# A nanobody against an HTH OST-type domain-containing protein

The target is an HTH OST-type domain-containing protein from Unionidae, possibly a single domain of it.

Target sequence: MDKQLIKSMLRATLISSKEGLPPNKLLADYEELTGEPLPFKSLGFKSLKEFIESIPDVVEIRRNAAGEILLYAVADETNKHILKLVSNQKWRRARK

Starting nanobody, numbered sequentially along the chain: DVQLVESGGGLVQPGGSLRLSCAASGRTFSTLDFGWFRQAPGKEREFVVAIRSNGITIDAVSLEGRFTISRDNAKNTVYLQINSLRPEDTAVYYCASVDASRKAWIVDEEDYDYWGQGTLVTVSS

In silico complex, binder last:
Amino acid sequence: MDKQLIKSMLRATLISSKEGLPPNKLLADYEELTGEPLPFKSLGFKSLKEFIESIPDVVEIRRNAAGEILLYAVADETNKHILKLVSNQKWRRARK
Amino acid sequence: DVQLVESGGGLVQPGGSLRLSCAASGRTFSTLDFGWFRQAPGKEREFVVAIRSNGITIDAVSLEGRFTISRDNAKNTVYLQINSLRPEDTAVYYCASVDASRKAWIVDEEDYDYWGQGTLVTVSS
Repeated sequence: MDKQLIKSMLRATLISSKEGLPPNKLLADYEELTGEPLPFKSLGFKSLKEFIESIPDVVEIRRNAAGEILLYAVADETNKHILKLVSNQKWRRARK
Repeated sequence: DVQLVESGGGLVQPGGSLRLSCAASGRTFSTLDFGWFRQAPGKEREFVVAIRSNGITIDAVSLEGRFTISRDNAKNTVYLQINSLRPEDTAVYYCASVDASRKAWIVDEEDYDYWGQGTLVTVSS
């Protein structure tokens, strides 16, 4: 499995959520997007944590006040404008 | 160290329910995170559910909420409630634990330091 392709799919998985994803949701959403489990073991990593830590250019790791792990997309030149649009969007159901 | 002993496995009918128990000893129970894993014949062991020392639960989304973890601090015991049992749920179920101070992600096998020997659940076909 090509690491660069996996990184691209992870960017796609994360970019749609400005609130970050818990690790179990990242795994589920990746599989929904690609049709297969995230293959970090076939890349030689023992755990999701070890793999995510190896790609800080793609994923930012944060903890909330309750101690839950949340995973965020890292901005780069290929996704900067999309991340800005997502972070600035507001929902409008009624205008009147 | 932490000793974990699972019990409650056995033969069940499809559509039934089963509650597994994991008795923990060796450290203060309230400082531990716990998880359940399972290994079906011919497959790798997979994450099922976990519970942190503060009660927050994490589940494998693919299992659609049929698996519920709970803890009873007074009895030093963690439970796995399995509902709507299917033949594909046939597996050895393992209890695992790690000290909450490790701040582990608790979704992978490598996140856990202590393991039970497992209890077999067989769902008849």

All structures and effects described here are computed, not measured by experiment.

## K103L + W105K + D108N

This candidate is predicted to be a far worse binder than the starting design, which remains the incumbent. In the original CDR3 loop, Trp105 lies against the target's Pro23, Leu48, Lys49, Ile52, Ile61, Ile69 and Leu71. Binder Lys103 makes a backbone hydrogen bond with target Arg63, and binder Asp108 bonds to the backbone of target Leu48.

The variant has no reliable bound structure. Placing a charge on a largely hydrophobic patch is plausibly costly, but the three effects cannot be separated.

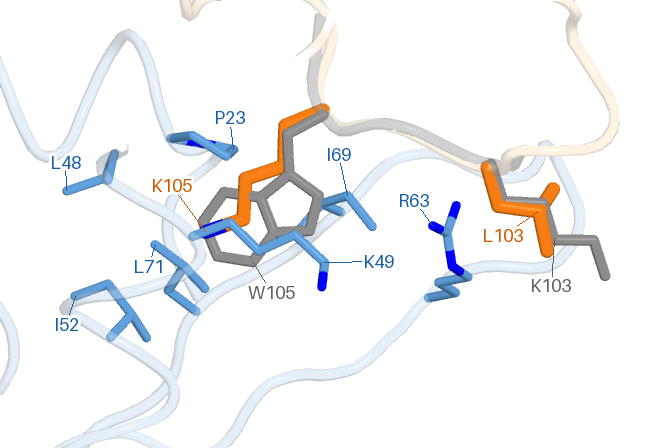
W105K and K103L overlaid on the earlier pose, with old side chains gray, new ones orange, and target residues including Leu48, Arg63 and Ile69 blue. Dashes in these pictures mark polar contacts in a single prediction; a bond that most other predictions lack is treated as absent in the text.

## K103R + D111E + Y112F

Introducing these CDR3 changes raises the predicted affinity, and all three pass into the new incumbent. Binder Arg103 keeps the backbone hydrogen bond and packing with target Arg63, although the two positive charges lie close. Binder Glu111 forms a salt bridge to target Lys49, whereas the shorter aspartate had no lasting partner. Neither aromatic residue at binder position 112 steadily engages the target.

Elsewhere, binder Arg52 exchanges its proximity to target Arg63 for a salt bridge with Glu68, and binder Val107 extends its packing from target Pro23 to Asn24 and Leu27. Better charge pairing is a reasonable explanation, though no single change can take the credit.

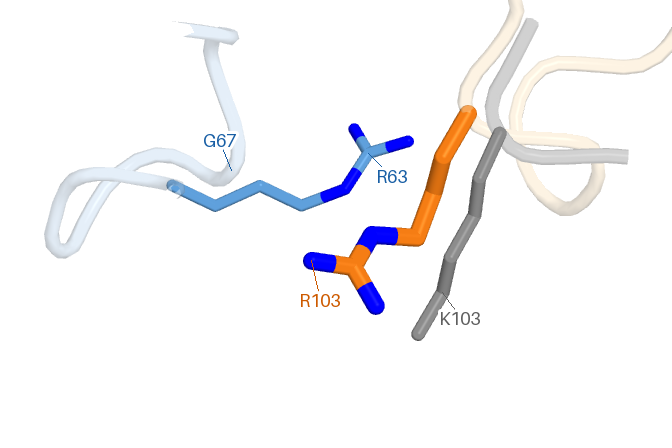
K103R beside target Arg63 and Gly67.

## I58M + R103D + W105Y

In the modeled complex, this variant binds less favorably than the incumbent. In CDR2, Met58 rests on target Asn24 as isoleucine did. Binder Asp103 gains a salt bridge to target Arg63 but gives up the backbone bond and packing, while binder Tyr105 fails to reach target Ile61 and Leu71.

The bridge from binder Arg52 to target Glu68 also disappears, and target Lys41 switches binder partners from Glu44 to Glu110. The new charge pairs apparently do not repay these losses.

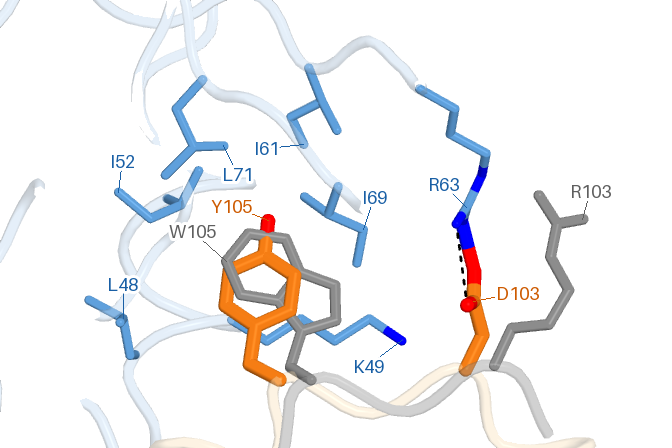
W105Y and R103D with target residues including Ile61, Arg63 and Leu71.

## W105F

When W105F is introduced, the predicted complex is much weaker. The binder's phenylalanine still meets target Pro23, Lys49, Ile61 and Ile69 but loses Leu48, Ile52 and Leu71, and binder Val107 parts from target Leu27. Aromatic character alone seems insufficient, probably because it takes the broad double ring of tryptophan to cover this patch.

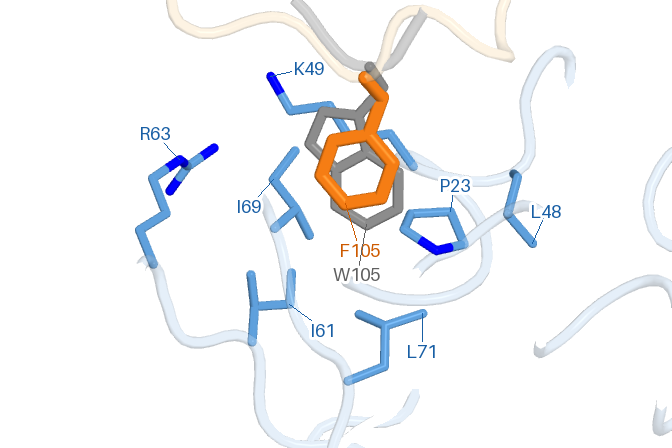
W105F among target residues including Pro23, Leu48, Ile69 and Leu71.

## I56L + D59Y + D108F

The computed interface is far poorer than the incumbent's, with no dependable placement of the nanobody. In the incumbent's CDR2, Ile56 leans on target Glu68 and Asp59 makes a backbone hydrogen bond with target Asn24. Binder Asp108 bonds to the backbone of target Leu48 and Lys49. Phenylalanine cannot replace those bonds, a likely liability, although the CDR2 changes may also contribute.

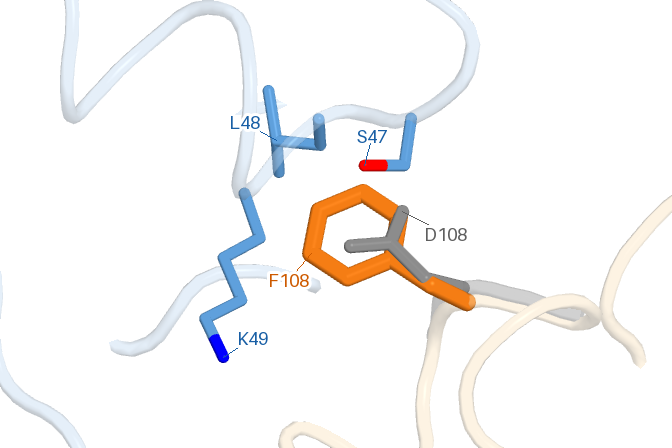
D108F overlaid on the earlier pose beside target Ser47, Leu48 and Lys49.

## D59E + R103K + A104G

The modeled complex suggests that these changes loosen binding. Binder Glu59 retains the backbone bond with target Asn24, and binder position 104 only grazes target Ile69 as either alanine or glycine. Binder Lys103 keeps its backbone bond with target Arg63 and avoids the close approach of like charges, but no longer packs against it. That lost packing, or a loop made more flexible by glycine, could explain the decline.

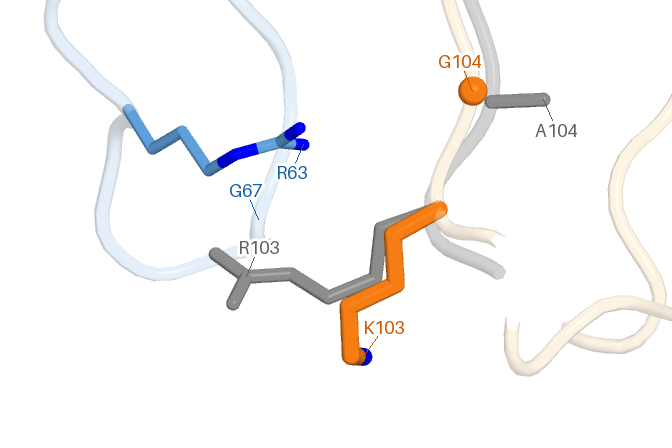
R103K and A104G near target Arg63 and Gly67.

## R52K + W105Y + D108I

This combination is expected to bind far worse, and its bound geometry is uncertain. It alters the binder's bridge to target Glu68, its ring on the hydrophobic patch and its bonds to the target backbone at once. Lysine preserves the charge, but tyrosine offers less surface than tryptophan, and isoleucine's side chain accepts no hydrogen bonds.

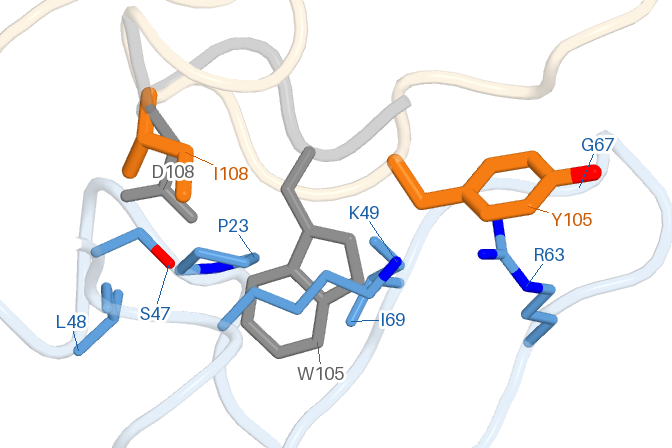
W105Y and D108I overlaid on the earlier pose near target Pro23, Ser47, Leu48 and Lys49.

## W105F + V107I + E111D

Introducing these conservative changes sharply lowers the predicted affinity and leaves no trustworthy pose. W105F is already costly alone. In addition, binder Ile107 adds bulk where valine fits against target Pro23, Asn24 and Leu27, and binder Asp111 shortens the side chain that reaches target Lys49. Whether these two add to the damage is unresolved.

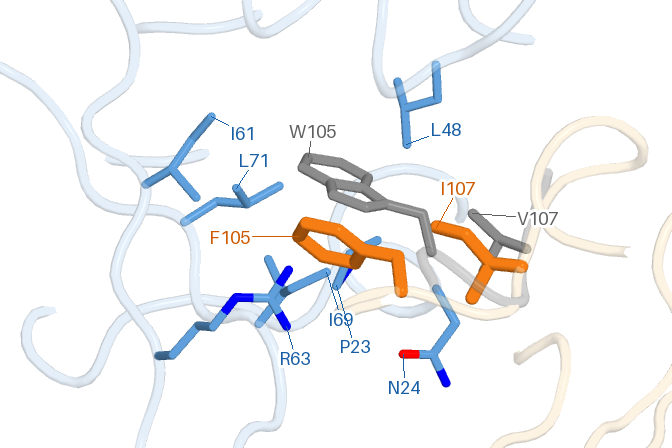
W105F and V107I overlaid on the earlier pose near target Pro23, Asn24, Leu48 and Ile69.

## E111K

The E111K variant is modeled to bind far less favorably than the incumbent, with no well-defined complex. The change puts a positive side chain where the binder's glutamate paired with target Lys49. Since it comes alone, the simplest inference is that repulsion replaces attraction.

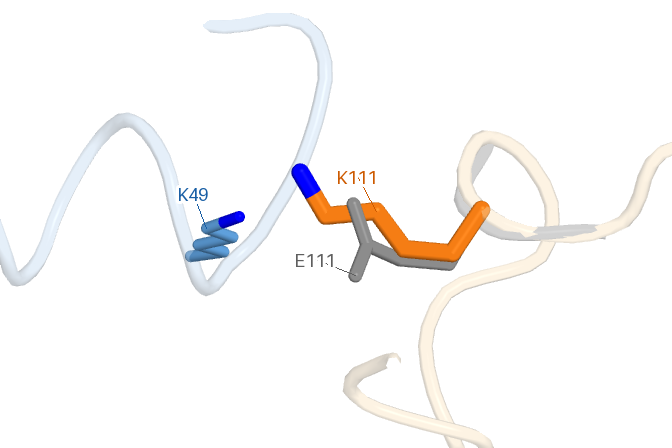
E111K overlaid on the earlier pose opposite target Lys49.

## R52N + W105Y + E111D

With these changes, the complex is predicted to be much weaker, and the new contacts cannot be assigned. Binder Asn52 lacks the charge that paired with target Glu68, Tyr105 brings a smaller ring, and Asp111 restores a residue that made no steady contact in the starting design. Two salt bridges and the hydrophobic packing are therefore at risk together.

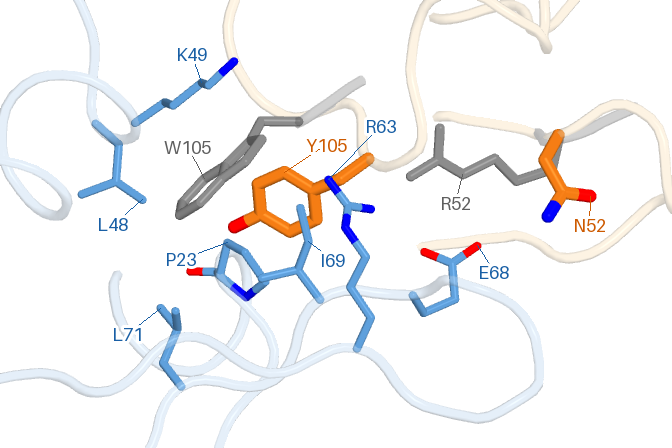
W105Y and R52N overlaid on the earlier pose near target Leu48, Glu68, Ile69 and Leu71.

## D108E

The predicted interface for D108E is far worse than that of the incumbent. Yet binder Glu108 still packs against target Ser47 and Leu48 and bonds to the backbone of Leu48 and Lys49.

The differences lie elsewhere: binder Ile58 leaves target Asn24, binder Val107 leaves target Pro23, and target Lys41 pairs with binder Glu110 instead of Glu44. The extra methylene may preserve the local bonds only by displacing other parts of the nanobody.

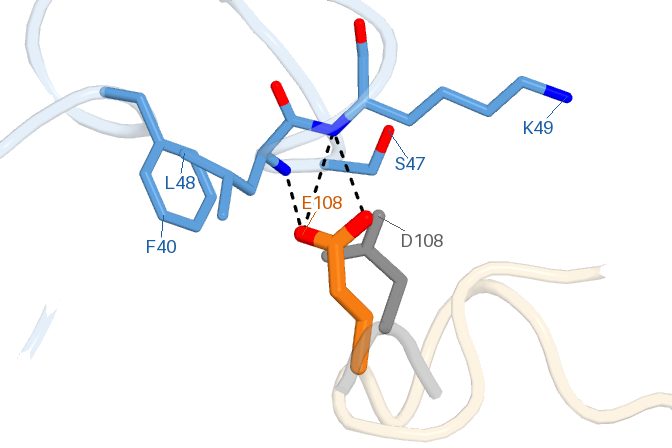
D108E with target Phe40, Ser47, Leu48 and Lys49.

## R52F + R103V + E110Y

Modeling suggests that this candidate loosens binding greatly, and it yields no convincing arrangement. Three charged binder residues become neutral: Arg52, which bridges to target Glu68; Arg103, which lies along target Arg63; and Glu110, which rests on target Lys46 and Ser47. More hydrophobic side chains probably suit these polar sites poorly, though their separate costs are unknown.

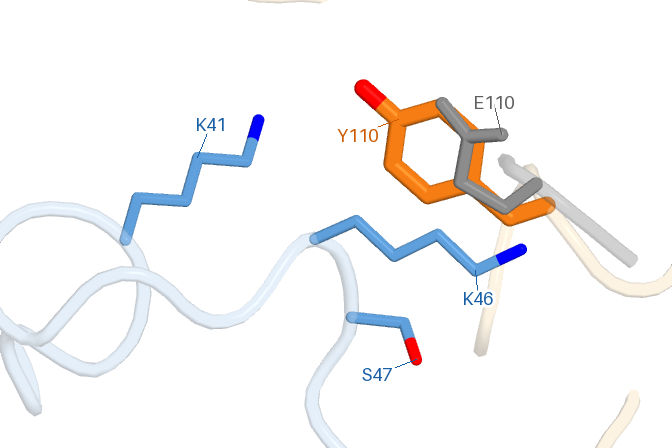
E110Y near target Lys41, Lys46 and Ser47.

## D108Y

D108Y gives a far worse predicted binder, whose position on the target is unresolved. The binder's aspartate nestles against target Ser47 and Leu48, where a compact carboxylate can accept hydrogen bonds from backbone amides. Tyrosine is neutral and much larger, and presumably cannot reproduce that fit.

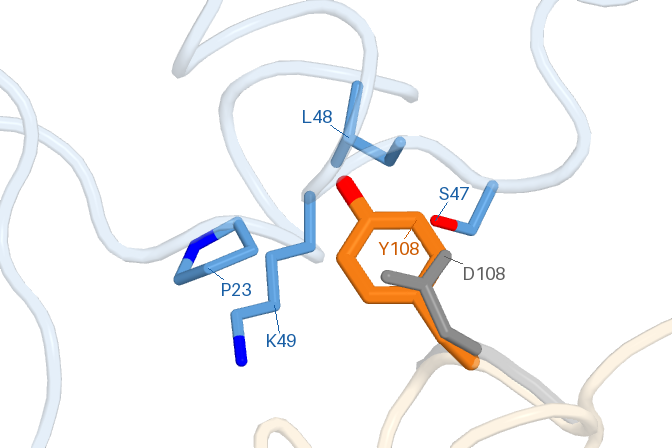
D108Y overlaid on the earlier pose beside target Pro23, Ser47, Leu48 and Lys49.

## W105K

Introducing W105K alone greatly lowers the expected affinity, and no credible pose emerges. A thin, charged side chain replaces the binder's broad ring among the target's leucines and isoleucines, close to target Lys49. Lost packing and an unfavorably placed positive charge probably both contribute.

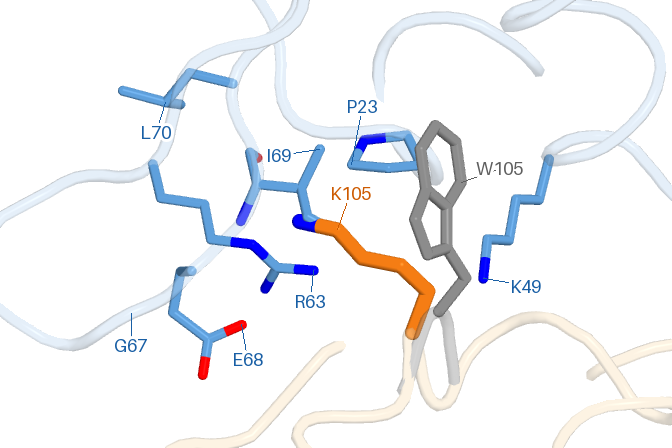
W105K overlaid on the earlier pose near target Pro23, Lys49, Arg63 and Ile69.

## R52D

In the computed complex, the R52D variant binds far less favorably than the incumbent. The salt bridge from CDR2 to target Glu68 vanishes, and binder Asp52 finds no lasting contact in its place. Binder Val107 also loses target Leu27. An acidic target residue seems to call for a long, positive partner here, and aspartate is neither.

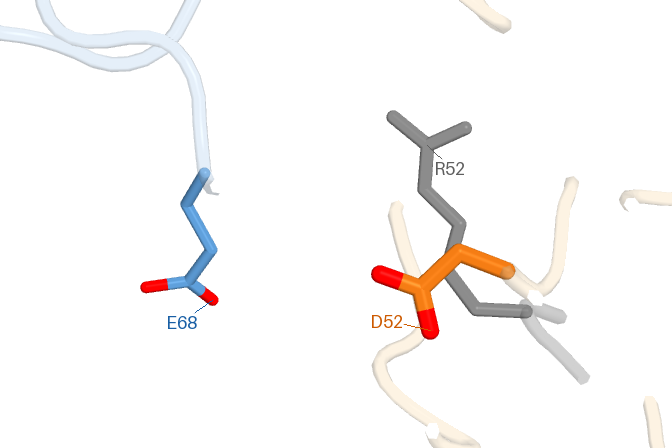
R52D opposite target Glu68.

## D108N

When D108N is introduced alone, the predicted complex is much weaker and its geometry unreliable. Asparagine nearly matches aspartate in size, but replaces one acceptor oxygen with a donor group and removes the charge. This suggests that the backbone of target Leu48 and Lys49 needs the carboxylate itself.

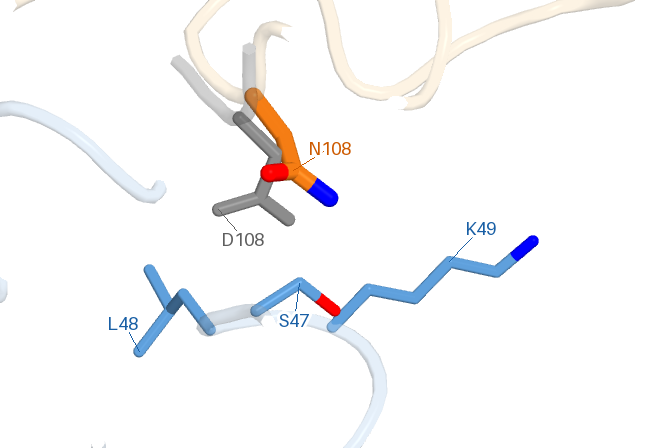
D108N beside target Ser47, Leu48 and Lys49.

## D108I

The modeled interface for D108I falls far below the incumbent's, without a settled binding mode. A branched hydrocarbon at this binder position would leave the backbone amides of target Leu48 and Lys49 without their partner, in keeping with a need for a short, charged acceptor.

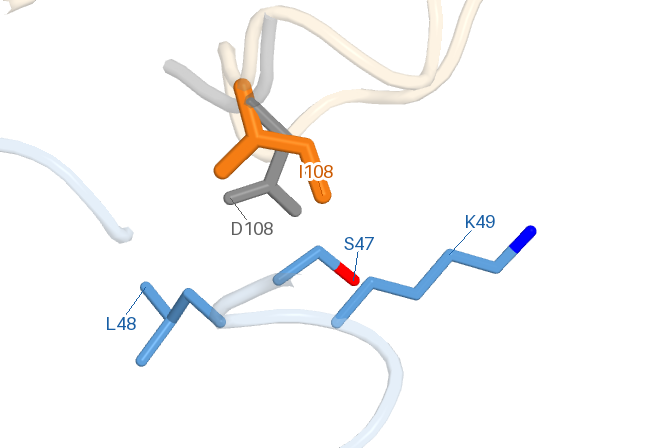
D108I overlaid on the earlier pose beside target Ser47, Leu48 and Lys49.

## I56N

The modeled complex suggests that I56N tightens binding, and this candidate becomes the incumbent. In CDR2, Ile56 packed against target Glu68, whereas Asn56 only brushes target Ala66 and Glu68. The contacts alone do not explain the gain. A polar amide may simply be better suited than a hydrocarbon to the neighborhood of a charged glutamate.

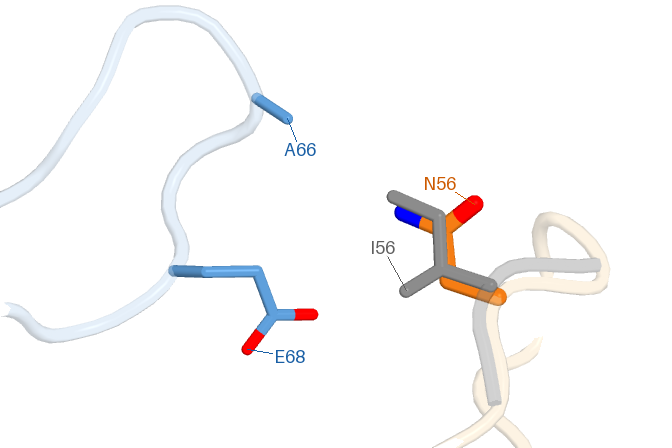
I56N near target Ala66 and Glu68.

## D59I + D108S + E111N

This candidate is predicted to bind far worse than the new incumbent and cannot be placed with confidence. Binder Ser108 lacks the carboxylate that engages the target backbone, and binder Asn111 cannot form a salt bridge with target Lys49. Binder Ile59 could in principle keep a backbone bond with target Asn24. Removing three acidic residues near a lysine-rich surface is plausibly unfavorable.

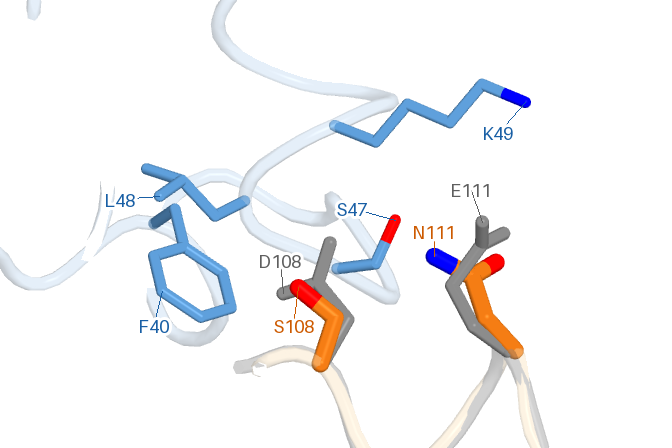
D108S and E111N overlaid on the earlier pose near target Phe40, Ser47, Leu48 and Lys49.

## The resulting design

The best design carries I56N + K103R + D111E + Y112F. It is predicted to bind far better than the starting nanobody, through a confidently modeled interface.

Final sequence: DVQLVESGGGLVQPGGSLRLSCAASGRTFSTLDFGWFRQAPGKEREFVVAIRSNGNTIDAVSLEGRFTISRDNAKNTVYLQINSLRPEDTAVYYCASVDASRRAWIVDEEEFDYWGQGTLVTVSS

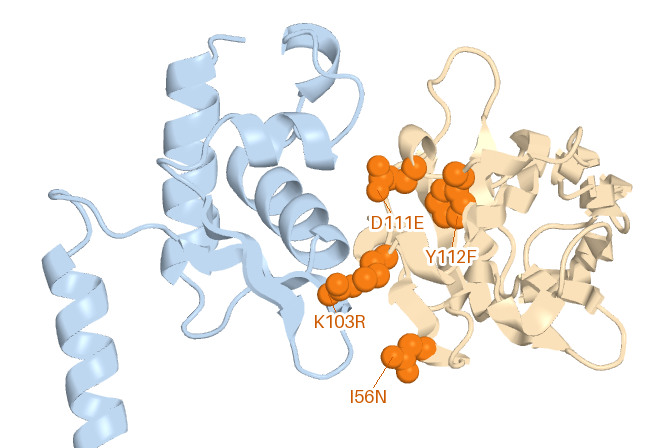
The whole final complex, with the target pale blue, the binder pale orange and the side chains that differ from the start as orange spheres.

## What the target wants from a binder

The predictions favor two exacting CDR3 anchors. Binder Trp105 spreads across the hydrophobic patch around target Leu48, Ile52, Ile61, Ile69 and Leu71, while binder Asp108 meets the backbone of target Leu48 and Lys49, where both its length and its charge appear to matter.

Around these, they favor complementary charges: binder Arg52 opposite target Glu68, and binder Glu111 opposite target Lys49. In the final model, binder Glu44 and Glu109 also pair with target Lys41, and binder Arg103 and Val107 supply packing, although none of these four is tested alone. At binder position 56, polar asparagine is preferred to isoleucine.

The changes to avoid, by these predictions, are a smaller ring or a lysine at binder position 105, charge reversal at 52 or 111, and replacement of Asp108, even by its close relatives glutamate and asparagine.